Reading the interface of a minibinder with an ArsR-type protein

A tryptophan, the only one in the target, sits on a strand of the binding site, among helices that offer basic side chains, small hydrophobic patches and several cysteines. The target is a bacterial HTH arsR-type domain-containing protein, and the binder is a 71-residue minibinder. All structures and binding effects here are computed, not measured, and may be mistaken.

Target sequence: MRDLLAITKALGDENRLRALGLLEGRELCLCQIIEVLALAPSTVSRHMAILHQARLVESRKQGRWAYFRLADVDSRAGKASKTDAPPAEAGPALALVLASLKSSTQGKTDQKQLKQVLKLEPEELCRQQSCRSGCA

Starting binder: GEAIIAEILARLDGMSPGQKERFLQRIEEYFGYDEYDSEEEPDLALQIFIDNPHFDYYVERFLEQEAAAQN

Predicted structure:
Amino acid sequence: MRDLLAITKALGDENRLRALGLLEGRELCLCQIIEVLALAPSTVSRHMAILHQARLVESRKQGRWAYFRLADVDSRAGKASKTDAPPAEAGPALALVLASLKSSTQGKTDQKQLKQVLKLEPEELCRQQSCRSGCA
Amino acid sequence: GEAIIAEILARLDGMSPGQKERFLQRIEEYFGYDEYDSEEEPDLALQIFIDNPHFDYYVERFLEQEAAAQN
Repeated sequence: MRDLLAITKALGDENRLRALGLLEGRELCLCQIIEVLALAPSTVSRHMAILHQARLVESRKQGRWAYFRLADVDSRAGKASKTDAPPAEAGPALALVLASLKSSTQGKTDQKQLKQVLKLEPEELCRQQSCRSGCA
Repeated sequence: GEAIIAEILARLDGMSPGQKERFLQRIEEYFGYDEYDSEEEPDLALQIFIDNPHFDYYVERFLEQEAAAQN
């Protein structure tokens, strides 16, 4: 019950649903997600923390970069010893979200925007995002 | 919590204690800690932020503003 409550809470925001859609079949850094969602870095960080807490996404760090991917719901947590295997509800929840976004105008628009964002250098995206609200 | 704050402070070696205190206050305002339902959410959100170059650029901007305030 607690796991399901965390999932339903995490799904109760349009921007978090959009973030999940961006991660279908891929791994993204924070700045790529920020660019598509067009929200402040702290706001997107909050959204990703909520999704991670619900175990709908996973993160890894490489150098100065955090990367995000959808939780590996098909794994039986067999890749490593783990206590953070996604809850049983995560797979059905992600499938519902992804199917809904595929038929939506917002989901289609986000995928088009993501294609353009993936052509850009992540460092430059991050620098520009840090400057938008007050840089010279 | 205290663990994420310690990690942030360790990254700010070149700041005076007063600058570190002002920086931490600004971070707390920027993240709006009272908007979260759980104590772990703000720590994780902050960890996500500092694990990207956004943190480095945020530090640079803070230091520029500190230098301008002295002039």

Each trial makes replacements in the incumbent, the best binder so far, and is judged against it.

Trial 1. If the binder takes R to Y at position 11, I to M at position 48 and P to A at position 53, its complex is predicted to form less readily. Binder R11 has no steady contact, but I48 nestles among target L30, S45, M48, A49 and F68, and P53 lies against target R64, W65 and C126. The variant cannot be placed reliably. Losing these compact shapes may matter, though no replacement is isolated.

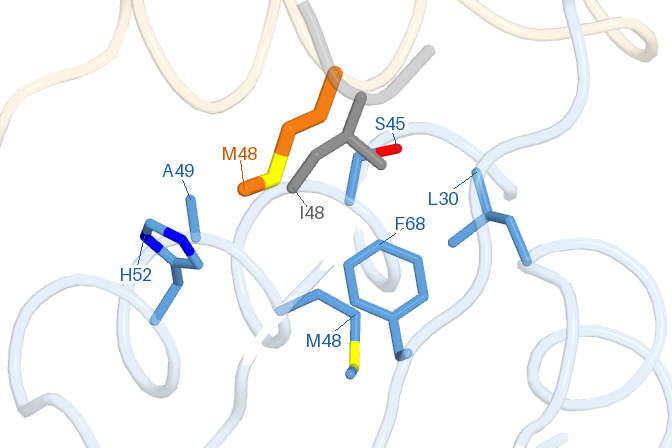
I to M at binder position 48, near target L30, M48 and F68, with the old side chain gray, the new one orange and target residues blue. Here and below, any dashes link polar atoms that lie close in one sampled model; a bond that most other predictions lack is treated as absent in the text.

Trial 2. Under E to D at position 35, E to Y at position 41 and P to Y at position 53, predicted affinity goes down. Binder E35 and E41 form salt bridges with target R46 and K9, respectively. The replacements shorten one acid, remove the other and put a bulky ring where proline meets target W65. Any could contribute, and the new pose is uncertain.

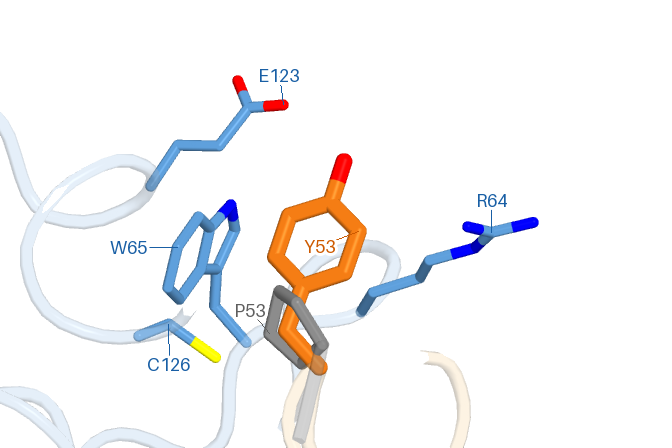
P to Y at binder position 53, with target R64, W65 and C126.

Trial 3. The variant with E to D at position 41 and L to N at position 44 is predicted to lose much affinity. No dependable pose emerges. Aspartate may fall short of target K9, while polar asparagine seems a poor substitute for leucine against target A49 and H52.

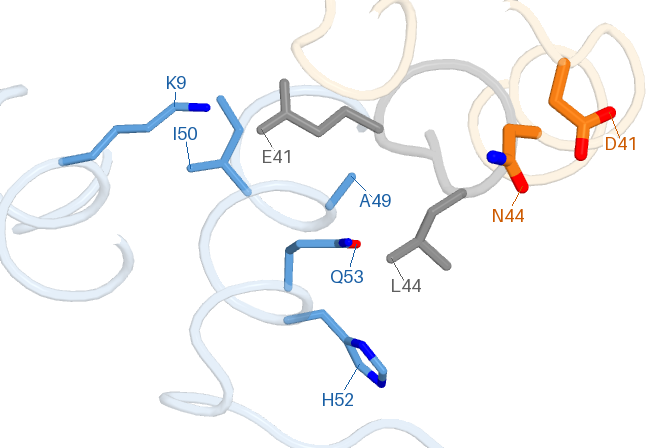
L to N at position 44 and E to D at position 41, laid onto the incumbent's pose near target K9, A49 and H52.

Trial 4. As for E to A at position 7, the variant is predicted to bind about like the incumbent. Neither side chain touches the target steadily, which probably explains the tolerance, although binder F49 loses its contact with target P41. The replacement is not kept.

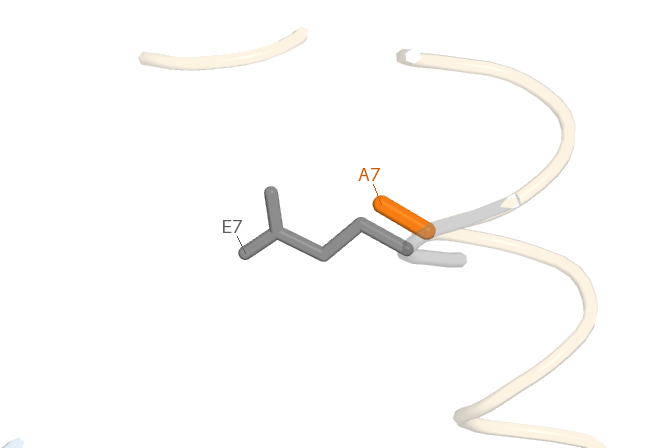
E to A at binder position 7, with no target residue close enough to draw.

Trial 5. R to W at position 11 is expected to weaken binding. Binder R11 has no steady partner on the target, yet tryptophan leaves the pose unresolved. The contacts do not explain this loss, which shows that a position without them is not necessarily free to change.

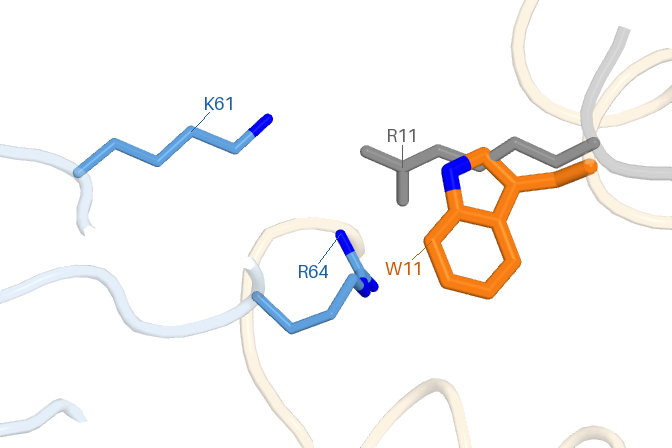
R to W at binder position 11, with target K61 and R64.

Trial 6. With D to E at position 37, the modelled grip neither tightens nor loosens appreciably. The longer acid keeps the salt bridge to target K9 but gives up the packing against it. Charge seems to matter more than length in this loop position. The incumbent retains D37.

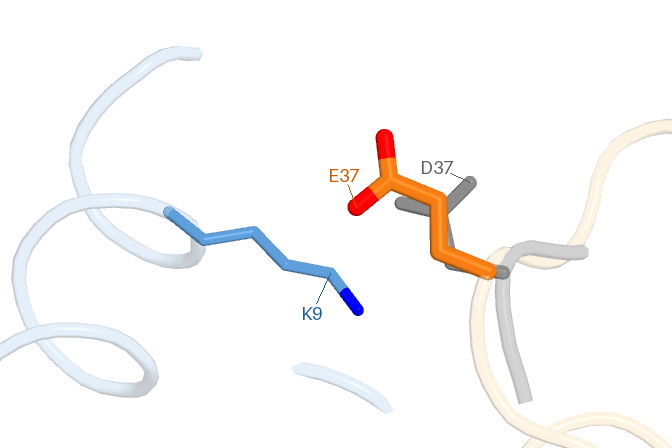
D to E at binder position 37, with target K9.

Trial 7. If the binder takes Y to E at position 36, E to R at position 41 and N to Y at position 52, its complex is predicted to form far less readily. Binder Y36 rests on target R46, E41 pairs with target K9, and N52 touches target L30. The variant has no trustworthy pose. Charge reversal near a lysine and crowding at position 52 are plausible causes, but remain unseparated.

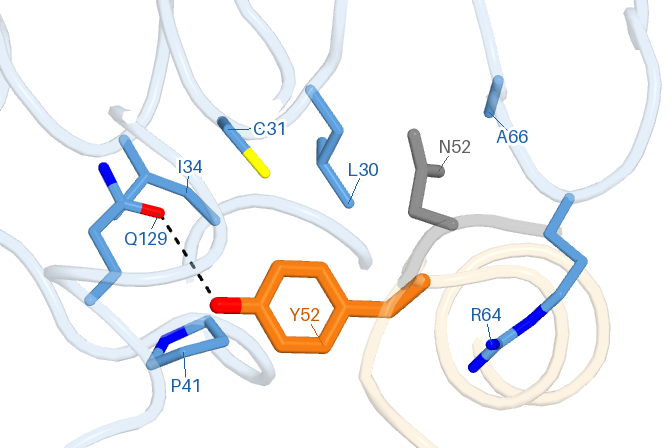
N to Y at binder position 52, with target L30, R64 and A66.

Trial 8. Under Y to G at position 30 and E to M at position 41, computed affinity goes down. Glycine trades the ring's packing on target S42 for a backbone hydrogen bond. Methionine gives up the bridge to target K9 and lies against target A49, I50 and Q53. Elsewhere, binder F31 reaches target S45, while binder H54 loses target C31 and Q129. The new contacts apparently do not repay the losses.

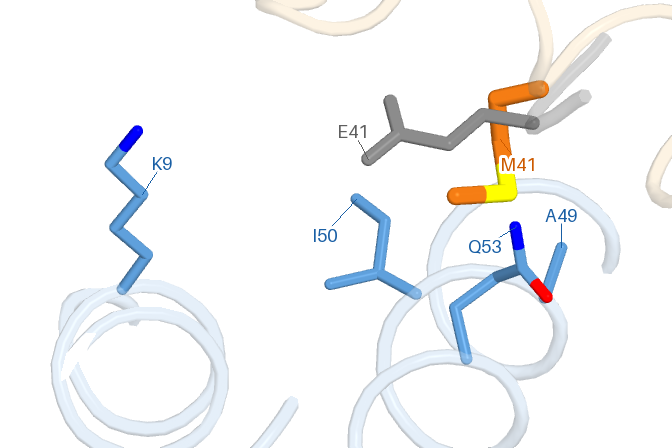
E to M at binder position 41, with target K9, A49, I50 and Q53.

Trial 9. The variant with R to M at position 11, L to I at position 44 and A to F at position 45 is predicted to lose much affinity. Binder A45 sits against target S45, perhaps leaving no room for a ring, and isoleucine reshapes the surface facing target A49 and H52. With an uncertain pose and position 11 also altered, the cause stays open.

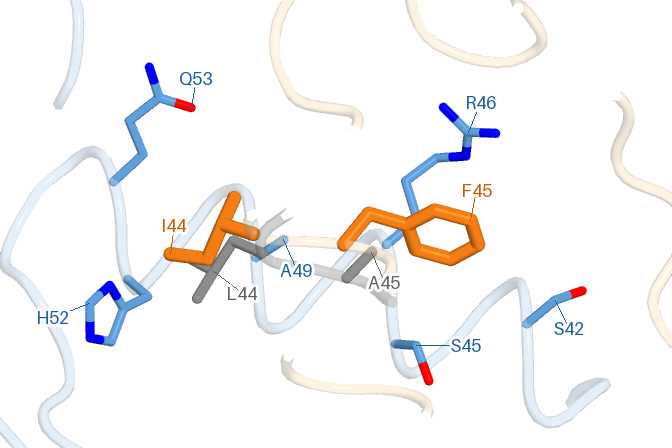
A to F at position 45 and L to I at position 44, near target S45, A49 and H52.

Trial 10. As for F to H at position 49, the variant is predicted to bind more loosely. Binder F49 lies against target P41, a typical pairing of aromatic ring and proline. Histidine yields no reliable pose. This single replacement suggests a need for a larger, less polar ring, whether for that contact or for the binder's own fold.

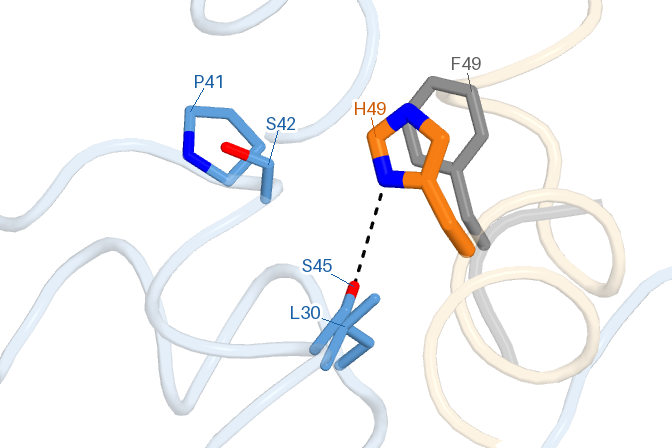
F to H at binder position 49, with target P41 and S45.

Trial 11. G to N at position 32, D to E at position 34 and H to N at position 54 are together expected to improve binding. Positions 32 and 34 have no steady contacts before or after. Binder N54 keeps histidine's contact with target C126 and hydrogen bond to Q129, but leaves target C31, I34 and P41. Binder E39 takes over target K9 from E41 and makes a backbone hydrogen bond with target Q53, while binder E40 bridges to target R46. The gain may reflect this rearrangement of acids, though no single replacement can claim it. All three enter the incumbent.

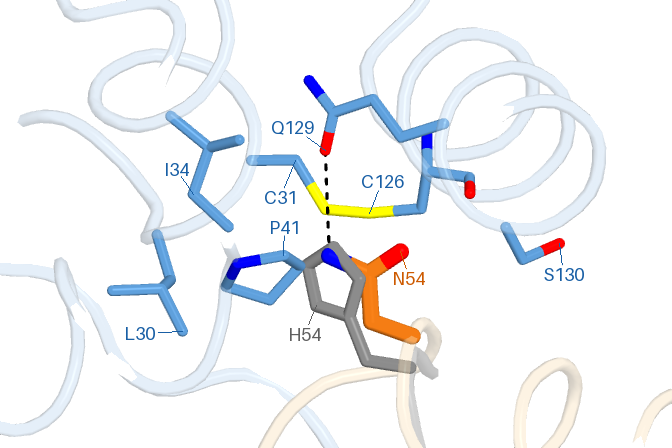
H to N at binder position 54, with target C31, C126 and Q129.

Trial 12. With N to S at position 52, the modelled grip tightens greatly. Asparagine touches target L30 and shares a backbone hydrogen bond with target R64, whereas serine only grazes both. Meanwhile binder Y30 reaches target P41, and binder F49 gains a backbone hydrogen bond with target S45. A smaller residue may let the neighbouring helices seat better. This variant becomes the incumbent.

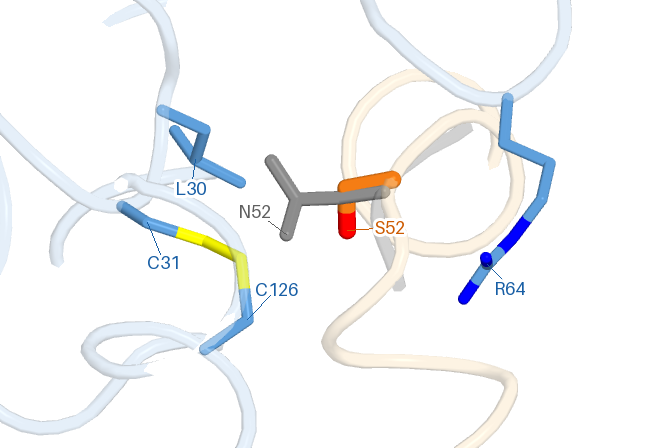
N to S at binder position 52, with target L30 and R64.

Trial 13. If the binder takes Y to N at position 30, E to M at position 40 and N to M at position 54, its complex is predicted to form far less readily. Binder N30 scarcely reaches target S42 and loses P41. Binder M40 touches target R46, A49 and I50 but cannot form the salt bridge. Binder M54 spreads over target C31, C126, Q129 and S130 without the hydrogen bond to Q129. Binder L44 also leaves target H52. Extra nonpolar contact seems not to offset the lost ring and polar pairings.

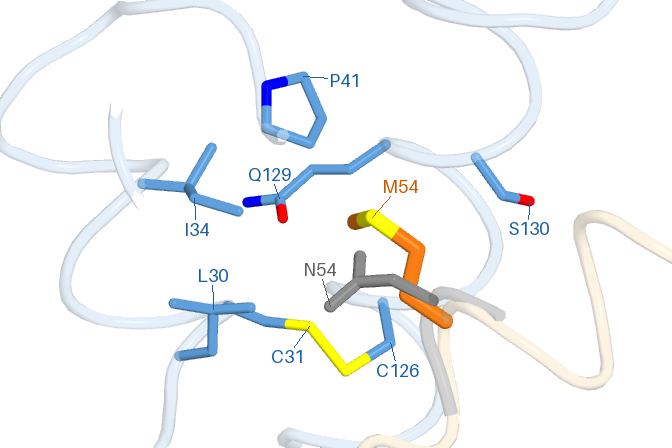
N to M at binder position 54, with target C31, C126, Q129 and S130.

Trial 14. Under Y to Q at position 36, A to Y at position 45 and I to V at position 48, predicted affinity goes down sharply. The incumbent's Y36 and A45 both touch target R46, and I48 fills the patch around target L30 and F68. No convincing pose remains. A ring at position 45 may again crowd the interface, and valine may underfill the patch, but neither is tested alone.

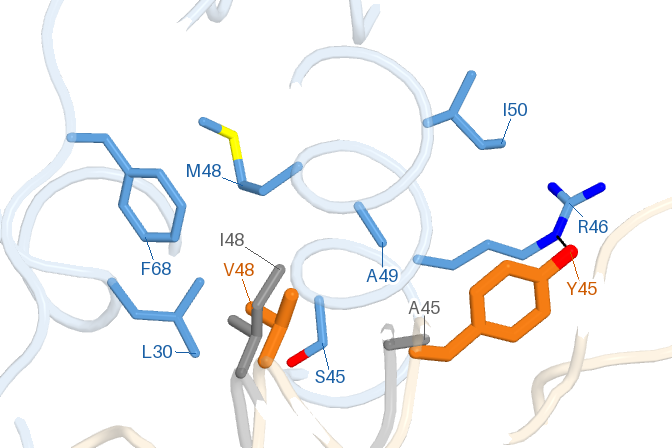
I to V at position 48 and A to Y at position 45, near target L30, R46 and F68.

Trial 15. The variant with Y to H at position 30 and S to Q at position 52 is predicted to lose much affinity. Histidine shrinks the ring that meets target P41 and S42, and glutamine restores bulk beside target L30 and R64. The pose is doubtful and the effects are mixed, but the result fits a preference for a small residue at position 52.

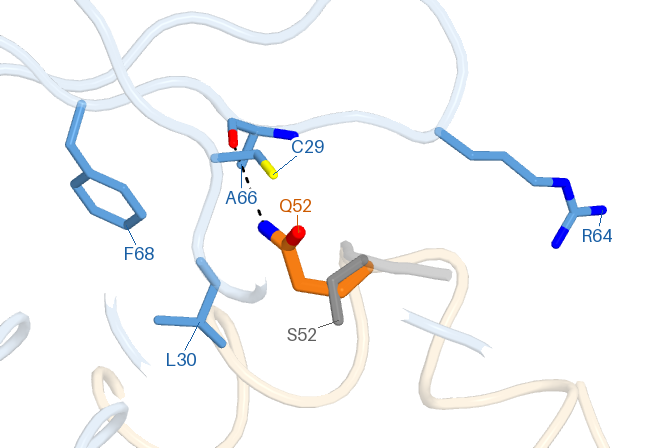
S to Q at binder position 52, with target L30, R64 and A66.

Trial 16. As for F to E at position 31, P to A at position 53 and Y to R at position 57, the variant is predicted to bind far more loosely. Binder F31 covers target S42, and P53 meets target W65. Binder Y57 hydrogen bonds to target E123 and lies along C126 and R127. Removing all these rings, and bringing a positive charge near target R127, may explain why no clear pose is found.

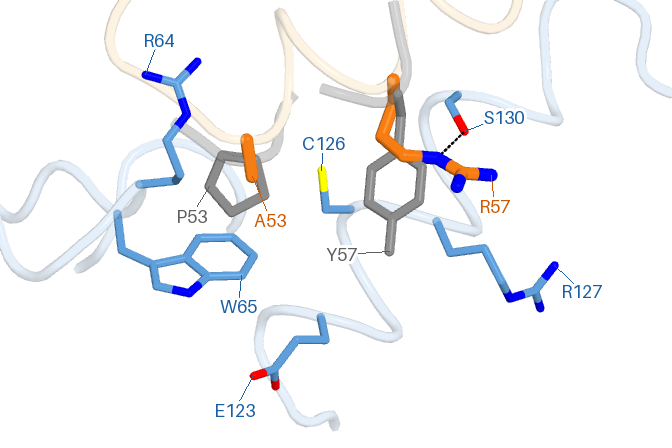
Y to R at position 57 and P to A at position 53, near target W65, E123 and R127.

Trial 17. I to L at position 27 and P to L at position 42 are together expected to improve binding. Neither position contacts the target steadily, before or after. Binder D37 and E41 regain salt bridges to target K9, and F31 reaches target S45, while E39 loses target K9 and Q53 and Y30 loses target P41. The effect is presumably indirect, perhaps because leucine suits a helix better than proline does. Both replacements are kept.

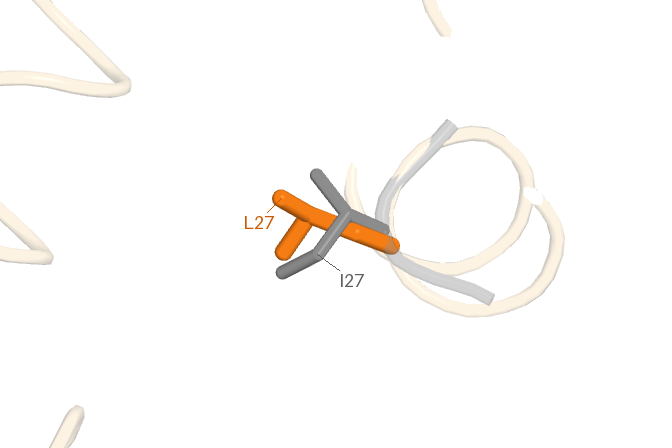
I to L at binder position 27, with no target residue close enough to draw.

The best design overall combines the replacements of trials 11, 12 and 17. It is predicted to bind far better than the start, with a confidently modelled interface.

Final binder: GEAIIAEILARLDGMSPGQKERFLQRLEEYFNYEEYDSEEELDLALQIFIDSPNFDYYVERFLEQEAAAQN

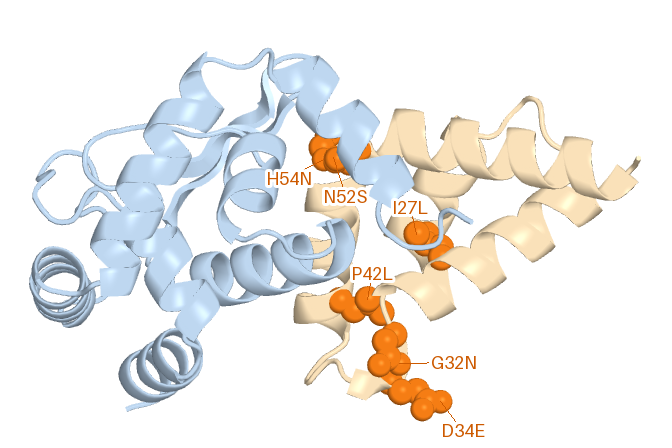
The final complex, with the target pale blue, the binder pale orange and the side chains that differ from the start as orange spheres.

The predictions favor a hydrophobic centre on the binder: I48 against target L30, M48 and F68, L44 against target A49 and H52, F49 against target P41, and P53 against target W65. Aromatic binder residues flank it, with Y30 and F31 on target S42, Y36 on target R46 and Y57 along target E123 and R127. Acids answer the target's basic residues, with binder D37 and E41 at K9, E41 also at R46, D51 at K61 and D56 at R64. Binder N54 supplies a hydrogen bond to target Q129.

The clearest single preference is for a small serine at binder position 52. The predictions argue against tryptophan at position 11 and histidine at position 49. Less directly, since the evidence comes from combined replacements, they discourage rings at position 45, bulk at position 52, reshaping I48 or P53, and trading interface acids for methionine.